Mutating a minibinder against a DUF2442 domain protein

Target, a DUF2442 domain-containing protein from Pseudomonadota: MSHAIINIISVEKMEDYRLHFTFNDNKQQTIDFKAFLTNTRHPDIRRYLDPEKFAEYRIEYGELIWGDYELCFPIIDLYRNQLDHNVTQEAAA

Starting binder, 87 residues: SKEVFPRFLRLYNYIYLNFLDDDSPVLSEEDRERLREFKEILDEFIEDFEELLEKGNLSPGQKFMIEKFIEEAKEMKEKIQEMLDRQ

Structure prediction before any mutation:
Amino acid sequence: MSHAIINIISVEKMEDYRLHFTFNDNKQQTIDFKAFLTNTRHPDIRRYLDPEKFAEYRIEYGELIWGDYELCFPIIDLYRNQLDHNVTQEAAA
Amino acid sequence: SKEVFPRFLRLYNYIYLNFLDDDSPVLSEEDRERLREFKEILDEFIEDFEELLEKGNLSPGQKFMIEKFIEEAKEMKEKIQEMLDRQ
């Protein structure tokens, strides 16, 4: 049975553009953001290919964000490891 | 204010995980009423996001995220309506 609320409780930075998530139901996911960042044509999103900018992620209210919501992902996309399906398949604006 | 971002994300994830993650859920009348309420709340978020776009105090990244969230909210409203129509 799924939880009524899913939150990220920890994130570990792995090599390159990979983050390892633990959710409050103890599910774990390792997600590689490189394909998303390289395939997105929007320059304000591609700037996170800079390793120093990518490393500046944080967790607020159990959600993964960069900057002041300049890049963020619904938890369902992270939980399912589906960055391309729900948020990210658009051509650049 | 920017509080709309975390509030929207919490609602979006809640609706998806509890109602939309199942291919063909059986909906009680209570579930159907909650889904109708969620559609109204999603409309309120869309209005709030559109107001933020109008005010012009956004970075390009924030504008991109808001436009994506408006699209996601509208798609979620459509999914909710499809579920309500199946009965």

The binder met the target mainly through its first and third helices. Helix 1 ran from target Asp68 and Tyr69, past Glu63 and Pro74 to Ile76, and on to Arg80 and Ala4. Helix 3 covered target His42, Asp44, Ile45 and the stretch from Glu70 to Cys72. Nothing was measured in a lab: structures and outcomes alike were computed. Each variant was built on, and compared with, the best design so far, called the reference.

Variant 1. Pro6Leu replaced a helix 1 proline that rested against target Tyr69. The bottom line was no predicted change in binding, and the reference stayed. Leucine touched target Tyr61 and Glu63 instead, perhaps trading one modest contact for others of similar worth.

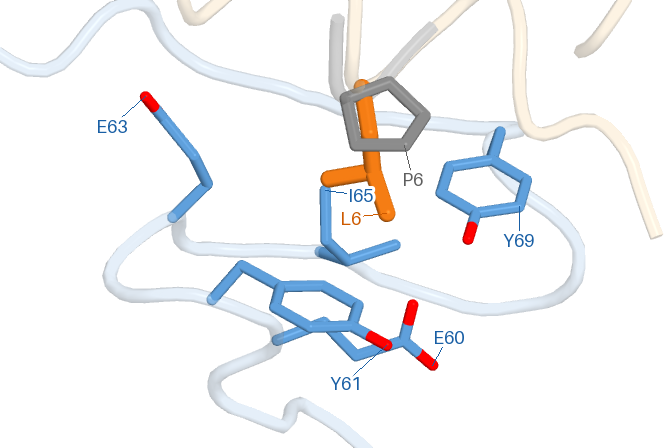
Pro6Leu near target Tyr61, Glu63 and Tyr69, with the old side chain gray, the new one orange and target residues blue. Only one of the repeated predictions is pictured each time, with dashes for its possible hydrogen bonds; the text counts only contacts that most of the models share.

Variant 2. Phe5Ile and Leu9Met altered helix 1, where Phe5 had touched target Tyr69 and Leu9 had met target Glu63 and Pro74. Predicted binding came out stronger, and this became the reference. Ile5 kept Tyr69, while Met9 held both old partners and added target Cys72. Methionine's long, flexible chain may have suited that patch, though neither mutation was tested alone.

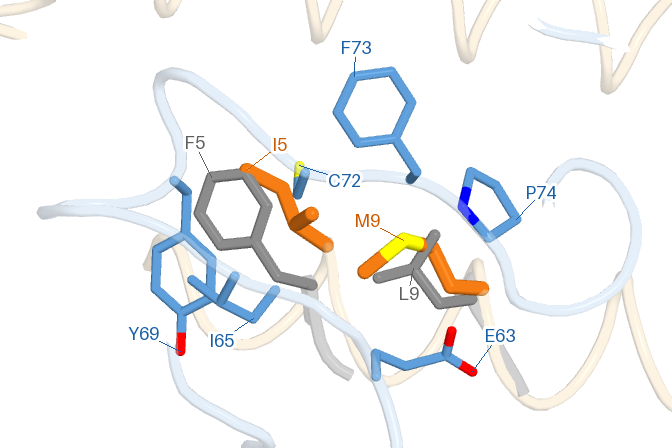
Phe5Ile and Leu9Met with target Glu63, Tyr69, Cys72 and Pro74.

Variant 3. Asn13Ser shortened a helix 1 residue that touched target Ile75 and hydrogen-bonded to target Glu63 and the Ile76 backbone. The target was predicted to find this a tighter partner, so the mutation was carried forward. Serine gave up Glu63 but bonded to the backbones of both Ile75 and Ile76. A small hydroxyl probably fitted this close approach better than a larger amide.

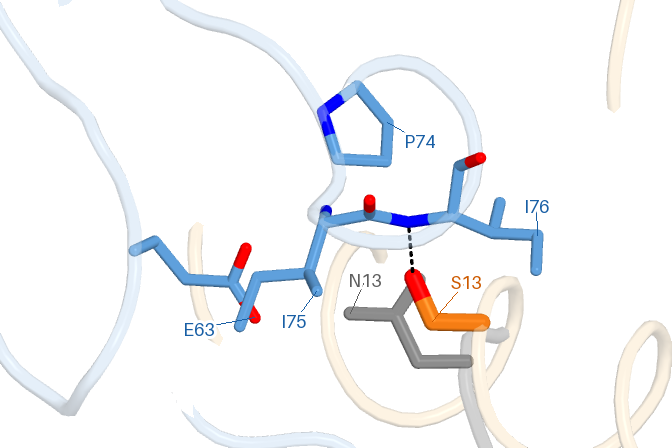
Asn13Ser beside target Glu63, Ile75 and Ile76.

Variant 4. Tyr12Arg and Phe64Ile replaced two aromatics: Tyr12 in helix 1 lay against target Pro74 and Ile76, and Phe64 in helix 3 against target His42, Ile45 and Glu90. The binder was predicted to hold the target far less avidly, and both were dropped. The new side chains only grazed the target, and binder Ser13 lost its backbone bonds. One or both rings had probably supplied important nonpolar contact.

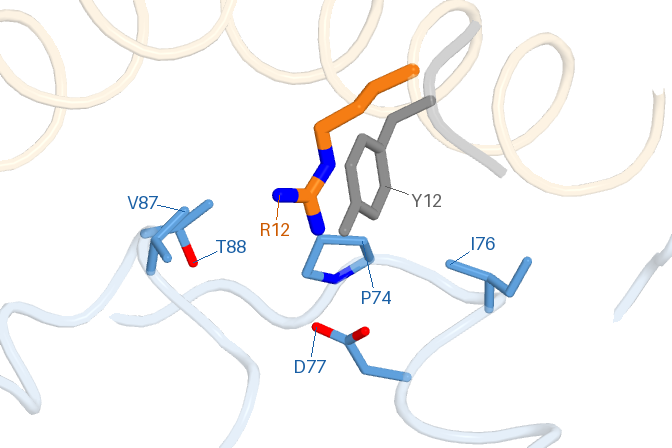
Tyr12Arg near target Pro74, Ile76, Asp77 and Val87.

Variant 5. Pro6Leu was paired with Glu72Gly. Pro6 now touched target Tyr61 and Tyr69, while Glu72 in helix 3 sat near the like-charged target Asp77. The predicted result was poorer binding, and the reference stayed. Leu6 kept both tyrosines and added target Glu63; Gly72 made no lasting contact. Since Pro6Leu had been neutral earlier, albeit in another background, glycine's tendency to weaken helices was a plausible cause.

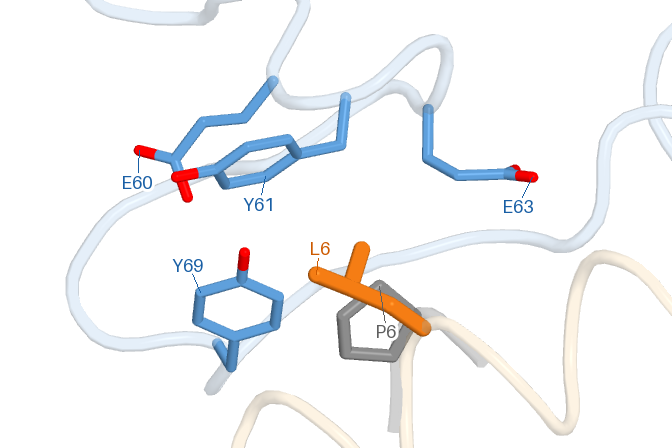
Pro6Leu among target Tyr61, Glu63 and Tyr69.

Variant 6. Asn18Leu and Glu30Ile replaced two polar residues. Asn18 in helix 1 touched target His3 and Ala4, bonding to the Ala4 backbone, and Glu30 in helix 2 brushed target Met1. Predicted binding came out about equal to the reference, which was retained. Leu18 kept only a nonpolar contact with Ala4, and Ile30 had no steady partner, suggesting that the hydrogen bond was dispensable.

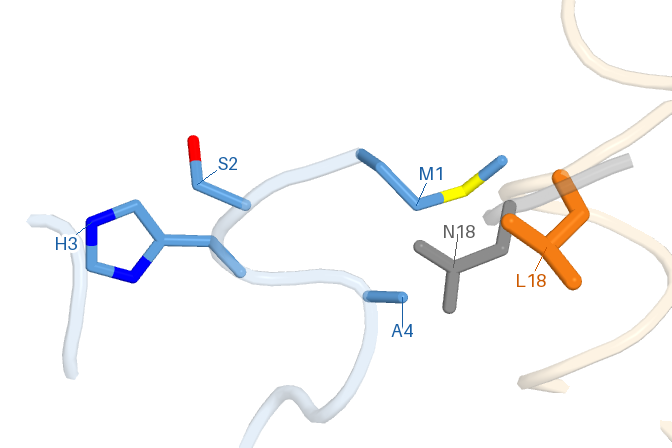
Asn18Leu beside target His3 and Ala4.

Variant 7. Leu17Tyr and Met65Gln changed both contact helices. Leu17 had touched target Ala4 and Ile6, and Met65 target Glu70 and Cys72. The target was expected to find this binder a tighter partner, and it became the reference. Tyr17 kept its neighbors and also reached target Ile76 and Tyr79, while Gln65 stayed against Cys72 and hydrogen-bonded to the Glu70 backbone. Broader nonpolar coverage, the added bond or both could have helped.

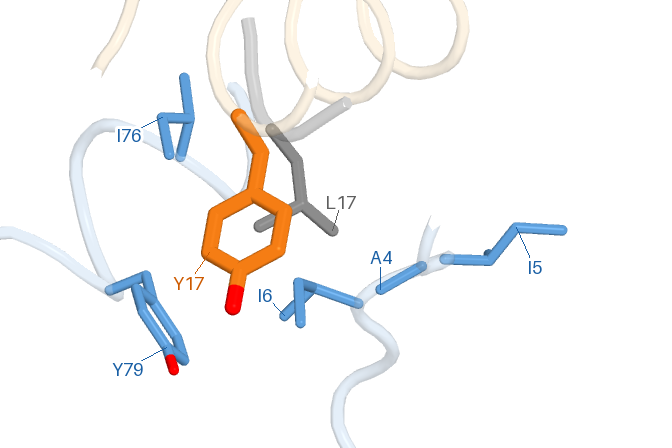
Leu17Tyr among target Ala4, Ile6, Ile76 and Tyr79.

Variant 8. Met9Leu and Phe19Asn fell in helix 1, where Met9 touched target Glu63, Cys72 and Pro74, and Phe19 touched target His3. The binder was predicted to grip less avidly, and neither was kept. Leu9 retained those partners and added target Phe73, while Asn19 shifted to target Met1. Binder Tyr16 lost its bond to target Arg80, and helix 3 lost contacts at Cys72 and Pro74, so the overall fit may have loosened.

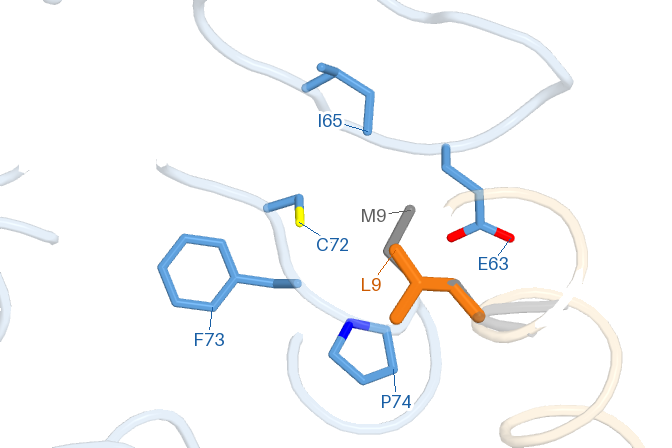
Met9Leu with target Glu63, Cys72, Phe73 and Pro74.

Variant 9. Arg10Lys exchanged positive residues in helix 1, where arginine had only skimmed target Asn7, Tyr61, Gly62 and Glu63. The bottom line was poorer predicted binding, so Arg10 stayed. Lysine formed a salt bridge with Glu63 and hydrogen bonds to Asn7 and the Tyr61 backbone, while binder Gly61 lost its backbone bond to target Asp44. The contacts did not readily explain the decline.

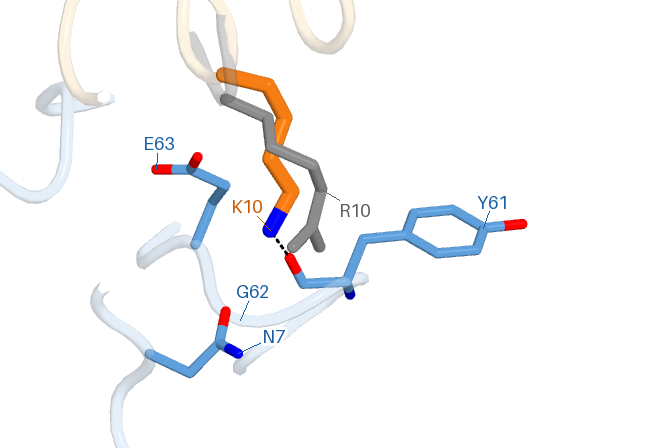
Arg10Lys near target Asn7, Tyr61, Gly62 and Glu63.

Variant 10. Met9Ile and Tyr16Trp altered helix 1. Met9 lay against target Glu63, Cys72 and Pro74; Tyr16 touched target Ile76 and Arg80 and hydrogen-bonded to the latter. Predicted binding came out far weaker, and the reference stayed. Both replacements kept their neighbors, but tryptophan lacked the bond to Arg80. That loss, the bulkier ring or isoleucine's stiff, branched shape may have been responsible.

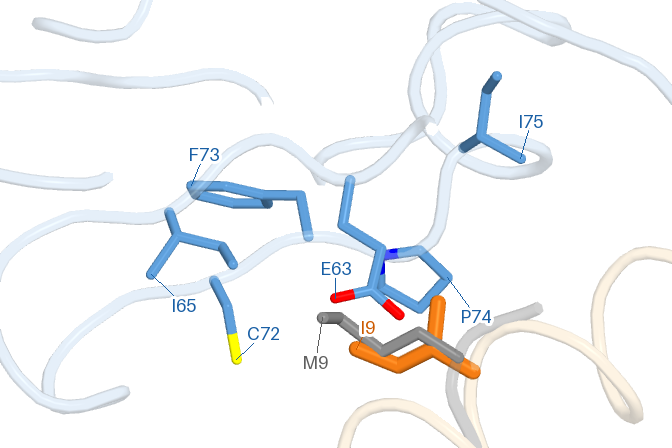
Met9Ile with target Glu63, Cys72 and Pro74.

Variant 11. Asp31Tyr and Gln65His replaced a helix 2 residue that grazed target His3 and a helix 3 residue that touched target Cys72 and bonded to the Glu70 backbone. The target was predicted to find this a looser partner, and both were discarded. Tyr31 made no lasting contact. His65 bonded to the backbones of both Glu70 and Cys72 and touched target Leu71, so the new contacts left the result unexplained.

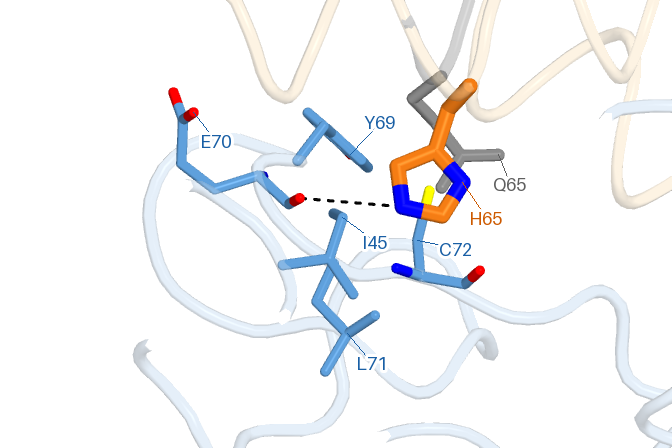
Gln65His beside target Glu70, Leu71 and Cys72.

Variant 12. Pro6Gly and Arg10Ile changed helix 1, where Pro6 rested against target Tyr61 and Tyr69 and Arg10 hovered near target Asn7 and Tyr61 through Glu63. The binder was expected to bind far less avidly, and the reference stayed. It docked differently, with Gly6 lacking steady contact and Ile10 against target Glu63, Ile65, Tyr69 and Cys72. Removing one side chain and adding a hydrophobic one may have favored this other placement.

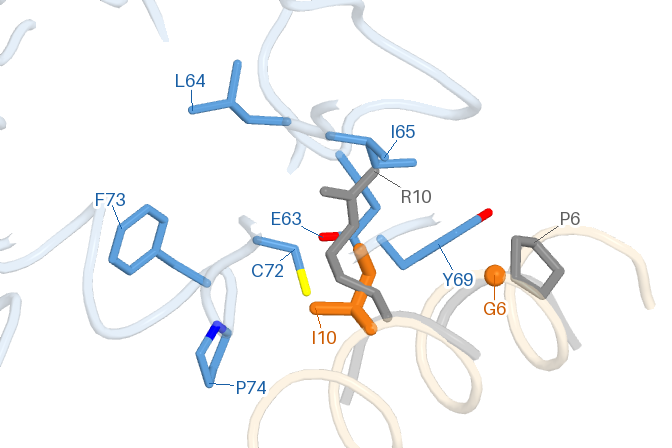
Pro6Gly and Arg10Ile near target Glu63, Ile65, Tyr69 and Cys72, with the old binder laid onto the new pose.

Variant 13. Phe64Val and Phe69His replaced helix 3 rings, the first touching target His42 and Ile45, the second target Cys72 and Pro74. The predicted result was poorer binding, and both phenylalanines stayed. Val64 reached only His42, and His69 had no steady partner. Smaller or more polar side chains probably covered these patches less well, consistent with the earlier variant containing Phe64Ile.

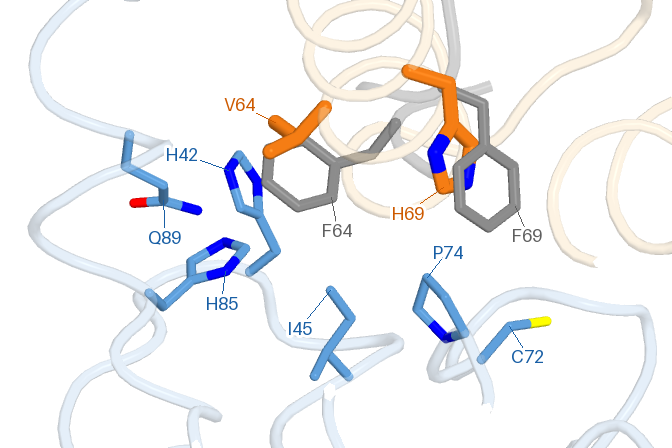
Phe64Val and Phe69His with target His42, Ile45, Cys72 and Pro74.

Variant 14. Pro6Lys and Tyr16Leu altered helix 1. Pro6 touched target Tyr61 and Tyr69, while Tyr16 spanned target Ile76 and Arg80. Predicted binding came out weaker than for the reference, which was retained. Lys6 kept only Tyr69, and Leu16 only Ile76. As with tryptophan at position 16, the hydrogen bond to Arg80 vanished, hinting that the tyrosine hydroxyl mattered, although neither variant isolated it.

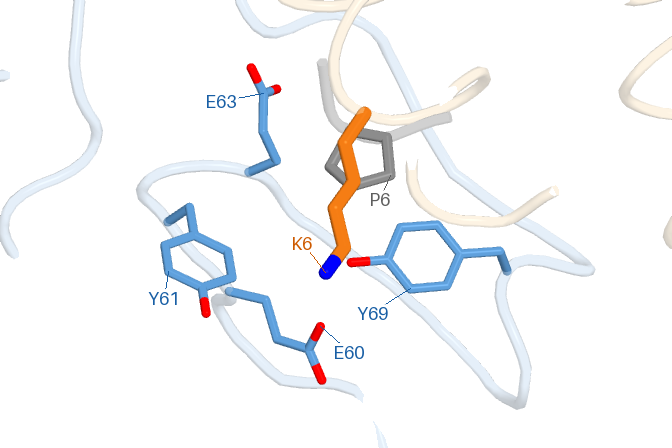
Pro6Lys near target Tyr61 and Tyr69.

Variant 15. Arg10Gln and Asn18Gln put two glutamines into helix 1. Arg10 had lightly touched the target around Tyr61, and Asn18 had met target His3 and bonded to the Ala4 backbone. The target was predicted to find this an essentially unchanged partner, so the reference stayed. Gln10 bonded to the Tyr61 backbone, and Gln18 preserved the Ala4 bond. A positive charge at position 10 therefore seemed unnecessary.

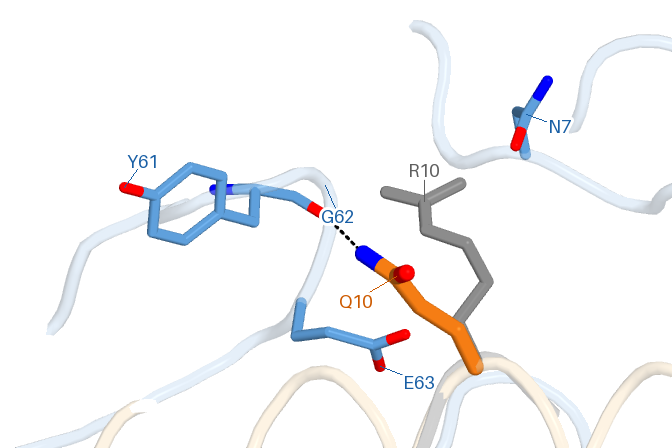
Arg10Gln near target Asn7, Tyr61 and Glu63.

Variant 16. Glu3Lys reversed the charge of an early helix 1 residue that leaned on target Tyr61. The binder was expected to bind much as before, and Glu3 stayed. Lysine only brushed Tyr61, suggesting that this peripheral contact contributed little.

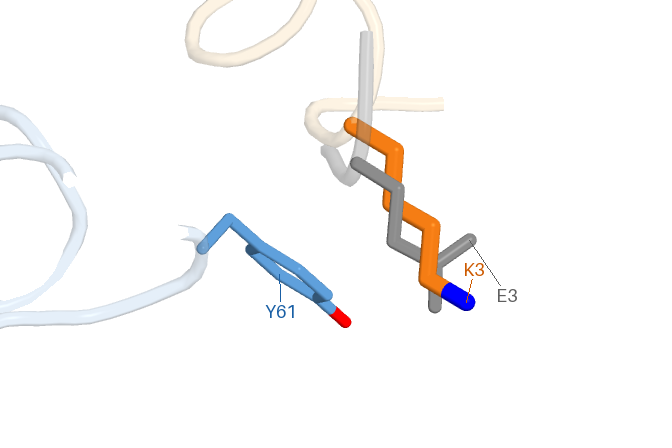
Glu3Lys beside target Tyr61.

Variant 17. Glu71Ser shortened a helix 3 residue with no lasting target contact. The bottom line was predicted binding unaffected, and the reference stayed. Serine found no steady partner either, which probably explained the indifference.

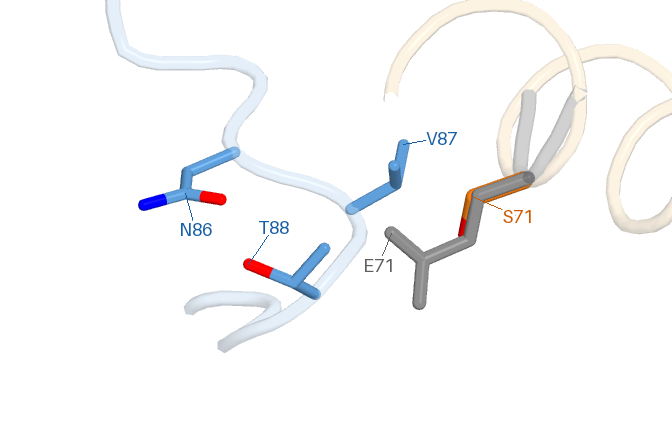
Glu71Ser near target Asn86, Val87 and Thr88.

The best design overall was variant 7, carrying Phe5Ile, Leu9Met, Asn13Ser, Leu17Tyr and Met65Gln. It was predicted to bind far better than the starting design, with a confidently modelled interface.

Final binder: SKEVIPRFMRLYSYIYYNFLDDDSPVLSEEDRERLREFKEILDEFIEDFEELLEKGNLSPGQKFQIEKFIEEAKEMKEKIQEMLDRQ

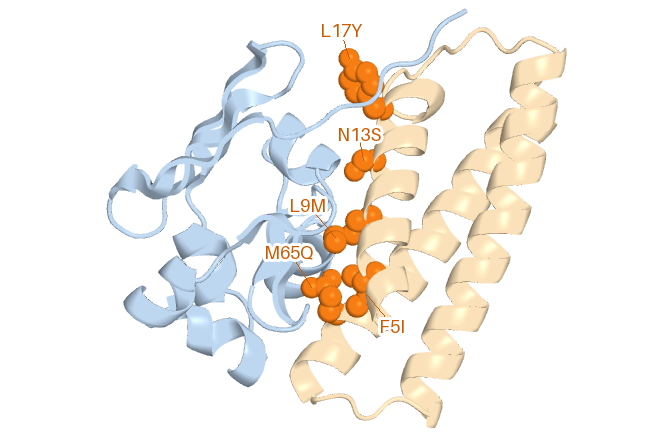
The final complex, with the target pale blue, the binder pale orange and side chains that differ from the start as orange spheres.

For this target, the predictions favored nonpolar coverage around Cys72, Pro74 and Ile76, supported by hydrogen bonds to the target backbone. The clearest single preference was a small serine at binder position 13, facing the backbone of target Ile75 and Ile76. Evidence from paired mutations favored flexible methionine at position 9, alongside isoleucine at 5; tyrosines at 12, 16 and 17, with Tyr16 bonding to target Arg80; phenylalanines at 64 and 69; and glutamine at 65, bonding to the target Glu70 backbone. Binder Lys2 and Gln62, never varied, supplied polar contacts with target Asp68, while positions 3, 18, 30 and 71 tolerated the changes tried.

The predictions argued against replacing those aromatic residues, against branched side chains at position 9, against lysine at 10 and, less certainly, against glycine at 6 or 72. Extra polar contacts alone did not guarantee stronger predicted binding.